Designing a minibinder against a bacterial YdhG-like protein

The target is a bacterial YdhG-like domain-containing protein: MVVINTFSDFLAKIDNVNHRERTEAILDWILKTFPNLKPEIKWNQPMFTDHGTYIIGFSTAKKHLAVAPEEVTIAKFSDQIKNSGYSHTKGLFRIGWEQEVDYKLLEEIIKFNIEDKLDTTTFWR

The starting binder has 66 residues: DEKEIKLFIMFLVDKYVDDDDEVEKISEKAEKPAFKIIKENGEISREDMTKFTFDVIKEELGINLQ

Predicted complex (target, then binder):
Amino acid sequence: MVVINTFSDFLAKIDNVNHRERTEAILDWILKTFPNLKPEIKWNQPMFTDHGTYIIGFSTAKKHLAVAPEEVTIAKFSDQIKNSGYSHTKGLFRIGWEQEVDYKLLEEIIKFNIEDKLDTTTFWR
Amino acid sequence: DEKEIKLFIMFLVDKYVDDDDEVEKISEKAEKPAFKIIKENGEISREDMTKFTFDVIKEELGINLQ
Repeated sequence: MVVINTFSDFLAKIDNVNHRERTEAILDWILKTFPNLKPEIKWNQPMFTDHGTYIIGFSTAKKHLAVAPEEVTIAKFSDQIKNSGYSHTKGLFRIGWEQEVDYKLLEEIIKFNIEDKLDTTTFWR
Repeated sequence: DEKEIKLFIMFLVDKYVDDDDEVEKISEKAEKPAFKIIKENGEISREDMTKFTFDVIKEELGINLQ
């Protein structure tokens, strides 16, 4: 319930039903898999924080879902991101709407950020 | 905060630019006027940041929207 209410305005702005359902499924999966993460909206973008620090954020585009787990994590997982078939910049990677969602990759990325930022007291690493 | 600004700009550029390297180039160019406004005013609105980013996209892609 809290996840749906927190992200409802963001999800409602996604016109394509399949894109909206994919995005909702990913966000819901994150909360179920990592129930201690806090869902937040900042600058109209959905994100998750842990003890006040940024863990991962999302944005929708015409052809893909953009996933931003911070630059350090992109660099660490760049080979695995590429092996899943996803392009990336320094700060985000792209899951095309026609591509399969690699939930194992997402789980490893989020787990790494939670563990790496246990002692982080600032919003950004 | 610069990191927050950088991410917002990159998400916005990413919506309109397909090539990964172009996303990075355009994002870096759009950051400069945003950081100047933060230095001068202490903050920047989401609306101003969007405008500056969109203007850079238009210039770099060679699009004239009237």

The site is a face of target strands, including Y54, F58, S59, H64, A66, A68 and R94, bordered by loops that carry W43, W124 and the stretch from T89 to L92. The binder lays its first helix across the strands, its second beside target T89 and K90, and its third near target W43. All structures and outcomes here come from computational predictions of the interface, not from measurements. Each mutant is made from the running best, initially the starting binder, and mutations always refer to binder residues.

1. Binder D1, at the tip of the chain, only grazes target W124. Does D1->S disrupt the predicted association with the target? No, association is essentially unaffected, and the starting binder stays. Serine brushes W124 just as lightly, so the charge here seems to matter little.

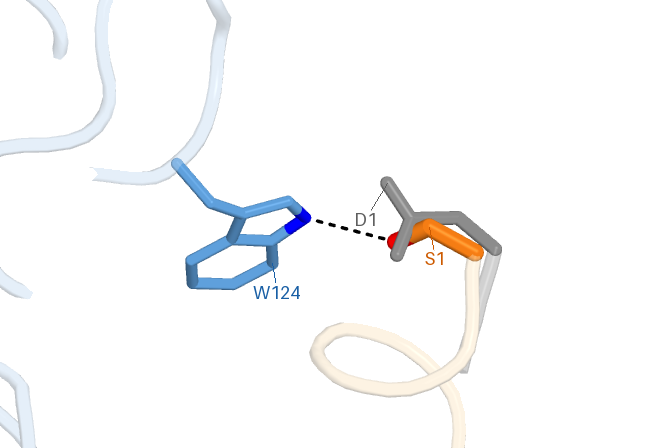
D1->S beside target W124, with the old side chain in gray, the new one in orange and target residues in blue. These views use one predicted model apiece and draw its polar contacts as dashes; the text follows the consensus of the predictions, so the two can differ.

2. In the first helix, binder K3 rests on target W124 and hydrogen-bonds to the backbone of R125, while binder L7 lies against target Y54, A68 and W124. Does K3->D with L7->A compromise predicted binding relative to the running best? Yes, severely, and both are dropped. The binder can no longer be placed reliably on the target. Shortening both side chains plausibly strips nonpolar cover from W124, though the blame cannot be divided.

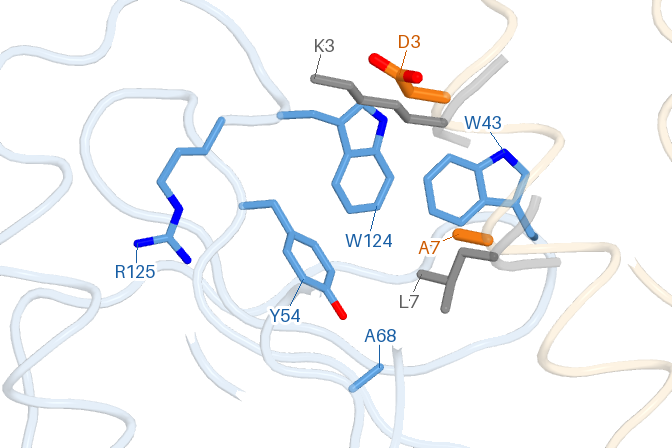
K3->D and L7->A among target W43, Y54, A68, W124 and R125.

3. Binder F11 sits on target F58, S59, A66, A68 and L92. How does F11->L change predicted affinity? It probably leaves it about unchanged, so F11 stays. Leucine touches only target Q45 and S59. A smaller hydrophobic residue is evidently tolerated, although the contacts do not explain why losing so much reach costs so little.

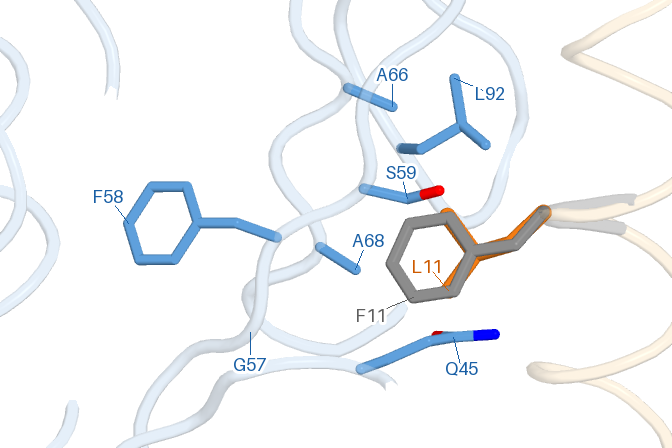
F11->L near target Q45, F58, S59, A66, A68 and L92.

4. Binder F8 leans on target W43. Binder E24, in the second helix, lies against target T89 and K90 and hydrogen-bonds to the K90 backbone. Compare the mutant carrying F8->T and E24->D with the running best: which is predicted to bind more tightly? The mutant, which becomes the running best. T8 hardly reaches W43, D24 keeps the glutamate's contacts, and binder D20 now meets target H88. The shorter acid may draw the helix closer, or losing the ring may relieve crowding; neither mutation is tested alone.

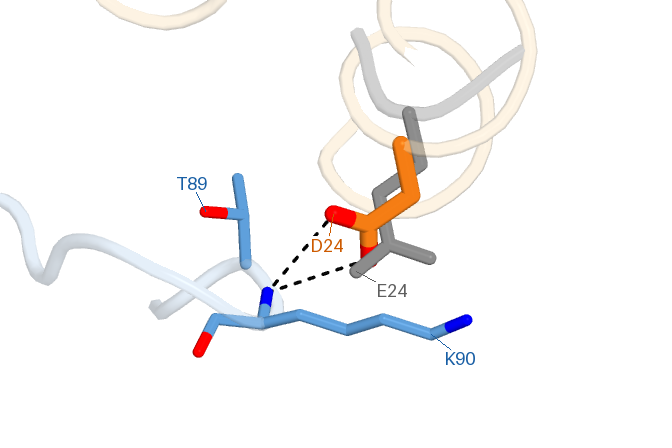
E24->D beside target T89 and K90.

5. In the running best, binder D1 hydrogen-bonds to target W124, and K3 still meets W124 and the R125 backbone. Does D1->Y with K3->M disrupt the modelled association? No, it is about the same, and neither is kept. Y1 settles on target W43, while M3 stays against W124 without the bond to R125. New nonpolar contact may offset the lost hydrogen bonds.

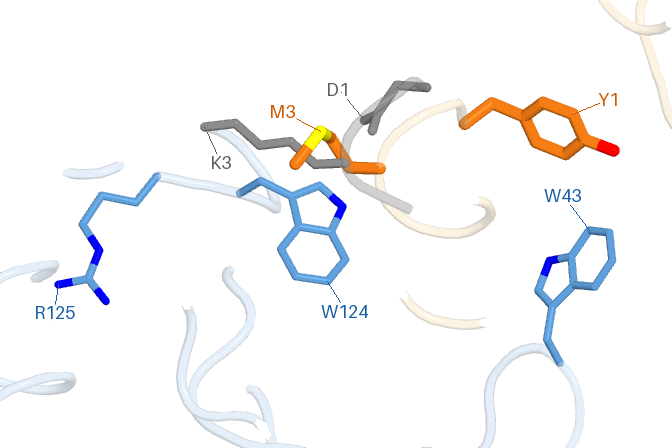
D1->Y and K3->M with target W43, W124 and R125.

6. Binder E28, in the second helix, forms a salt bridge with target K90. Does E28->D compromise predicted binding? No, it roughly matches the running best, which stays. Aspartate makes the same bridge, presumably because the flexible lysine can reach either acid.

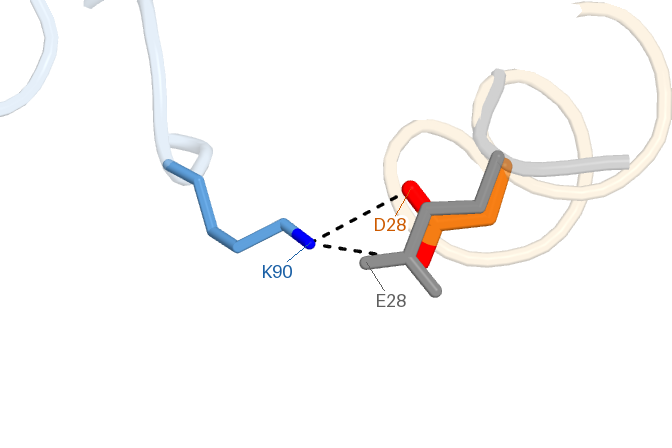
E28->D beside target K90.

7. Binder M10 lies on target T89, G91 and L92. A helical turn away, binder D14 touches target H64 and L92, hydrogen-bonds to H64 and forms a salt bridge with R94. How do M10->F and D14->Y together change predicted affinity? They probably lower it greatly, and are discarded. No dependable bound arrangement emerges. Two rigid rings may not fit against L92, and tyrosine cannot replace the charge that pairs with R94, but either mutation could be responsible.

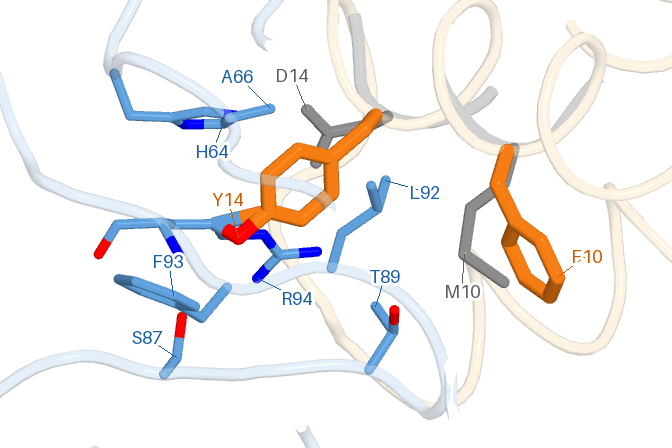
M10->F and D14->Y among target H64, T89, L92 and R94.

8. Binder L7 currently touches target Y54 and W124. Compare the L7->W mutant with the running best: which is expected to bind more tightly? The mutant, and it is carried forward. Tryptophan keeps both partners, reaches target K42, W43, Q45 and M47, and hydrogen-bonds to Y54. Binder E4 also regains a salt bridge with K42. The broad ring seems to fill an aromatic-lined hollow that leucine leaves partly empty, while its NH offers a polar partner for the tyrosine.

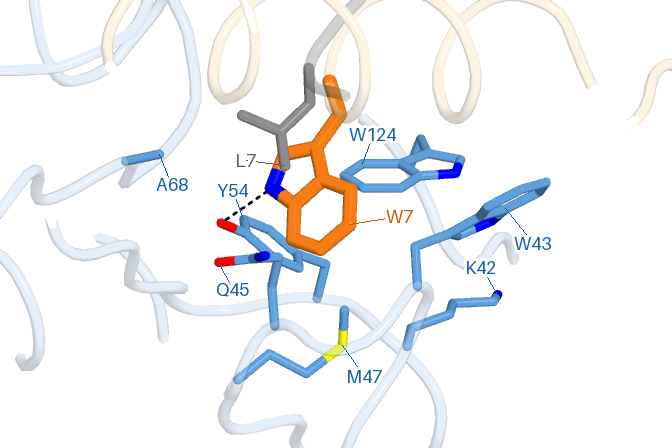
L7->W among target K42, W43, Q45, M47, Y54 and W124.

9. Binder D24 sits against target T89 and K90, hydrogen-bonding to the K90 backbone. Does D24->A disrupt the predicted association? Yes, badly, so D24 stays. Alanine makes no lasting contact, and the backbone hydrogen bond from binder V17 to target R94 also disappears. The carboxylate probably fastens the second helix to this loop, which a methyl group cannot do.

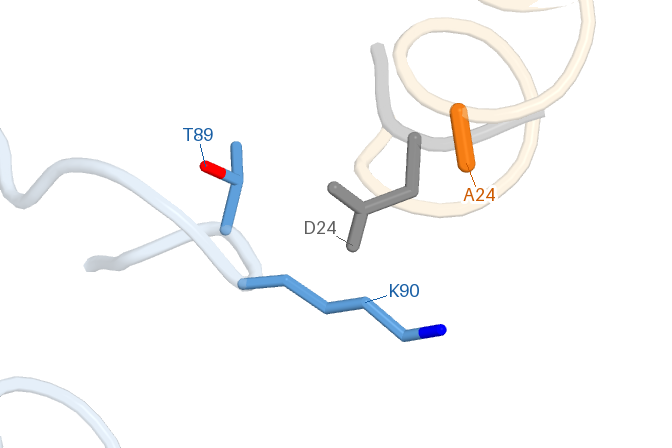
D24->A beside target T89 and K90.

10. Binder E4 lies against target K42, W43 and W124, with a salt bridge to K42 and a hydrogen bond to W43. Does E4->F compromise modelled binding? No, it comes out about level, and E4 is retained. Phenylalanine touches all three residues without either polar bond. Aromatic contact with the tryptophans may make up the difference.

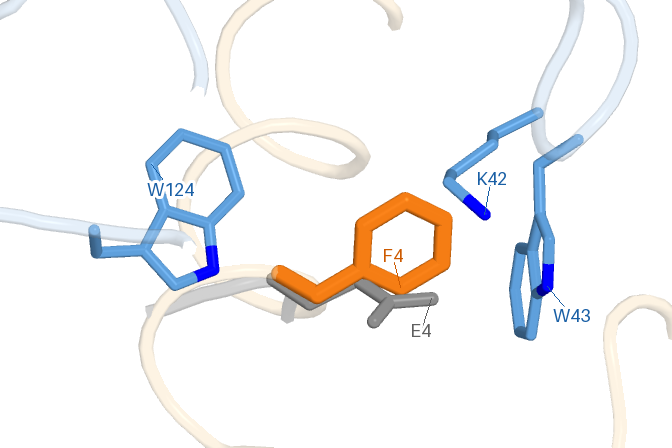
E4->F with target K42, W43 and W124.

11. Binder K3 meets target W124 and R125, and binder D24 holds target T89 and K90. How does K3->R with D24->E change predicted affinity? It probably leaves it much as it is, and neither is adopted. Both new residues preserve those contacts. R3 adds a salt bridge with target E70, while binder E28 loses its bridge to target K90 and binder D20 leaves target H88. These changes may cancel, and either acid appears workable at position 24.

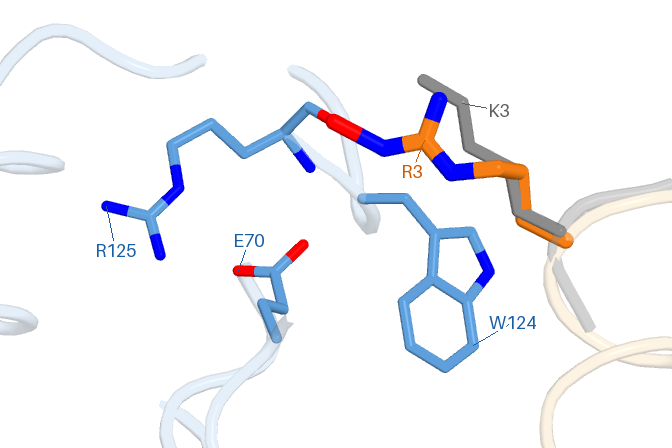
K3->R with target E70, W124 and R125.

12. Binder E4 again has its bonds to target K42 and W43 and its contact with W124. Compare the E4->M mutant with the running best: which binds more tightly in the prediction? Neither; they look equivalent, so E4 remains. Methionine gives up K42 but lies against target W43, F123 and W124. As with phenylalanine, a sizeable nonpolar side chain seems a fair trade for the charge.

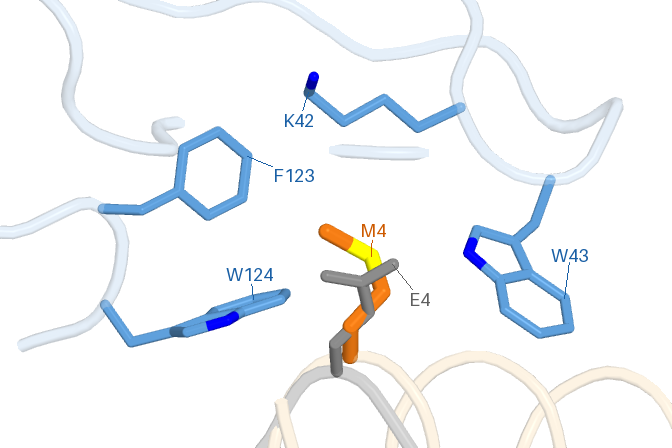
E4->M with target K42, W43, F123 and W124.

13. The same binder glutamate spans target K42, W43 and W124. Does E4->T disrupt the predicted association? Yes, it weakens it, and the mutation is dropped. Threonine touches W43 and hydrogen-bonds to W124 but misses K42, and binder T8 and R46 slip off W43. Since phenylalanine and methionine manage without the salt bridge, the likelier problem is threonine's short reach or its branched shape, which suits helices poorly.

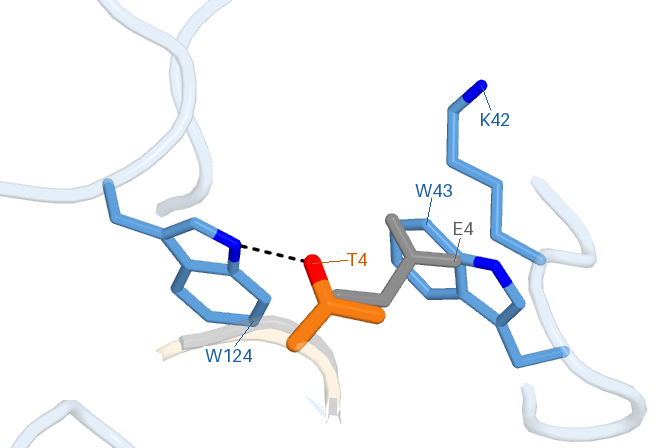
E4->T with target K42, W43 and W124.

14. Binder R46, in the third helix, rests on target W43 and hydrogen-bonds to its backbone. Does R46->L compromise predicted binding? No, it is an improvement and becomes the running best. Leucine keeps the contact with W43 and gives up the hydrogen bond. A compact nonpolar side chain may suit the ring better than a long, charged one, though no added contact accounts for the gain.

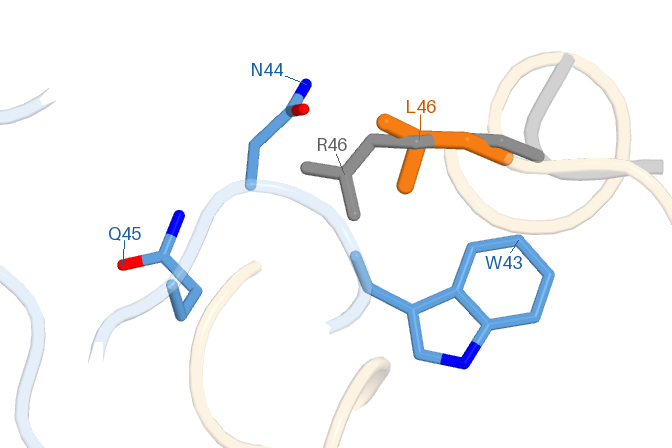
R46->L near target W43, N44 and Q45.

15. Binder S45, in the loop before the third helix, skims target W43, and binder L46 rests on it. How do S45->G and L46->I together change predicted affinity? They probably lower it sharply, and both are rejected. Neither new residue stays in touch with the target, and binder T8 and M49 also lose W43. Glycine may loosen the start of the helix, or isoleucine's branching may fit poorly; the pair cannot tell us which.

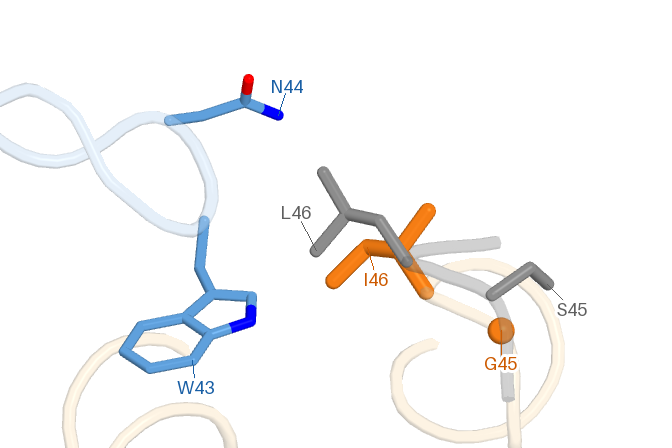
S45->G and L46->I near target W43 and N44.

16. Binder K39, in the second helix, has no stable contact with the target, while binder L46 touches target W43. Compare the mutant carrying K39->D and L46->M with the running best: which is predicted to bind more tightly? The running best, which stays. M46 still touches W43 and D39 remains off the target, so the contacts do not explain the loss. Methionine's flexibility could matter, as could aspartate's effect on the helix.

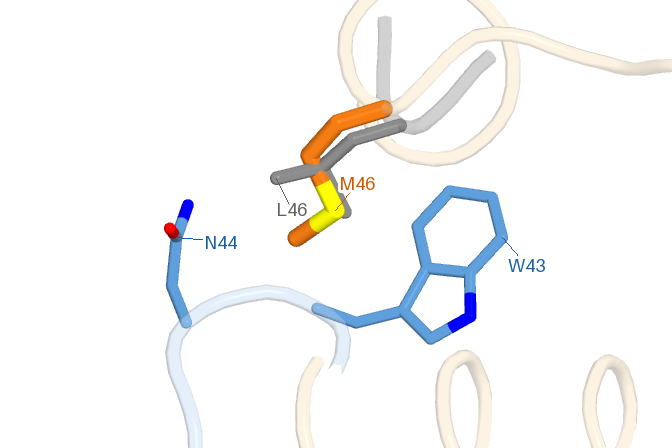
L46->M near target W43 and N44.

17. Binder W7 reaches target K42, W43, Q45, M47, Y54 and W124, and binder T8 touches W43. Does W7->L with T8->L disrupt the modelled association? Yes, heavily, and neither is kept. L8 still meets W43, but L7 retains only Y54 and W124, without the hydrogen bond, and binder E4 loses its bridge to target K42. This fits the earlier gain from tryptophan alone, although L8 may add to the damage.

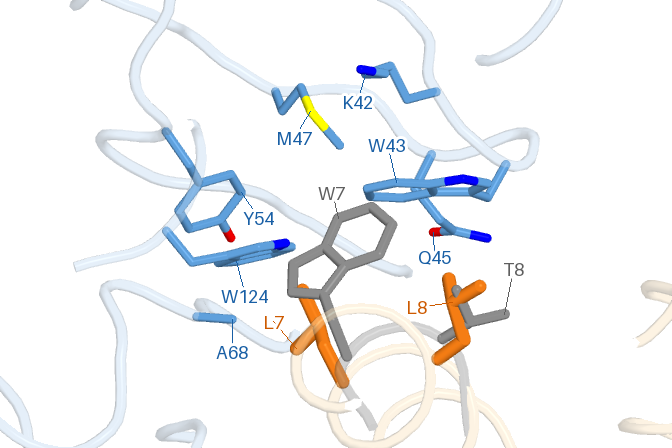
W7->L and T8->L among target K42, W43, Q45, M47, Y54 and W124.

18. Binder L12, in the first helix, makes no consistent contact with the target. Does L12->V compromise predicted binding? Yes, by a large margin, so L12 stays. Valine is also out of contact, yet binder T8 and M49 lose target W43, and binder E4 loses its bridge to target K42. The effect is probably indirect: a smaller, branched residue may unsettle the helix or its fit within the binder.

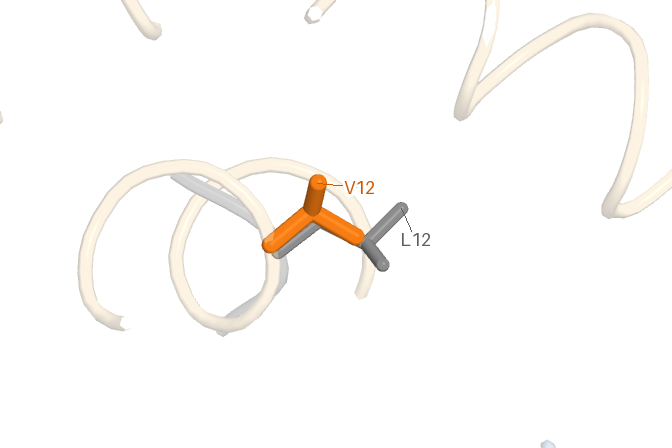
L12->V, with no target residue close enough to be drawn.

19. Binder D1 lightly touches target W124, and binder E28 pairs with target K90. How does D1->E with E28->Y change predicted affinity? It probably leaves it about unchanged, and neither is adopted. Both new residues lack a persistent target contact, while binder L46 picks up target N44. The K90 salt bridge appears dispensable, perhaps because exposed charges are already well satisfied by water.

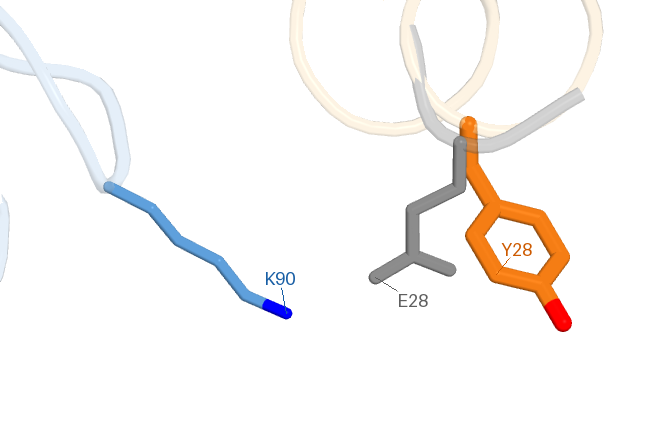
E28->Y near target K90.

The overall best is mutant 14, which carries L7->W, F8->T, E24->D and R46->L and is predicted to bind far better than the starting binder: DEKEIKWTIMFLVDKYVDDDDEVDKISEKAEKPAFKIIKENGEISLEDMTKFTFDVIKEELGINLQ

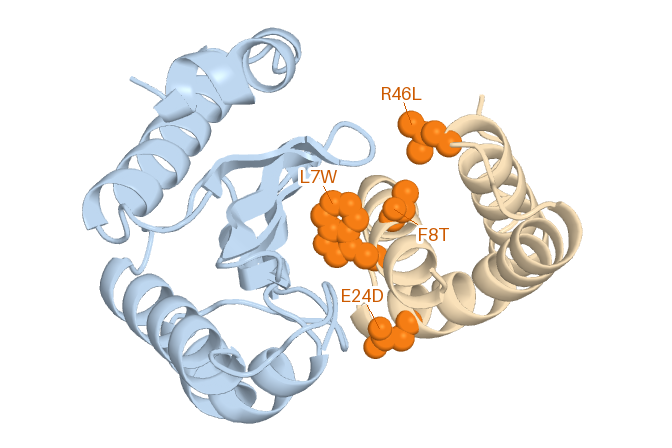
The final complex, with the target in pale blue, the binder in pale orange and side chains that differ from the start as orange spheres.

What does this target want from a binder? The predictions favor tryptophan at binder position 7, filling the space among target W43, M47, Y54 and W124. Around it they favor leucine at 46 against W43 and a side chain with some reach at 4, where glutamate, phenylalanine and methionine all serve. Long side chains at 3 keep contact with W124, and position 11 accepts phenylalanine or leucine over the strands.

Across the site, the predictions favor an acid at binder position 24 to hold the target's T89 and K90 loop. They also support keeping M10 and D14 beside target L92, H64 and R94, though these are tested only together. Binder K15, D18 and D20 supply further polar contacts whose value is untested, while positions 1 and 28 appear forgiving.

The changes to avoid are alanine at 24, threonine at 4, shrinking 3 and 7 together, and putting rings at both 10 and 14. The predictions also favor keeping T8 alongside W7 and S45 alongside L46, and preserving L12, which seems to support the interface without touching the target.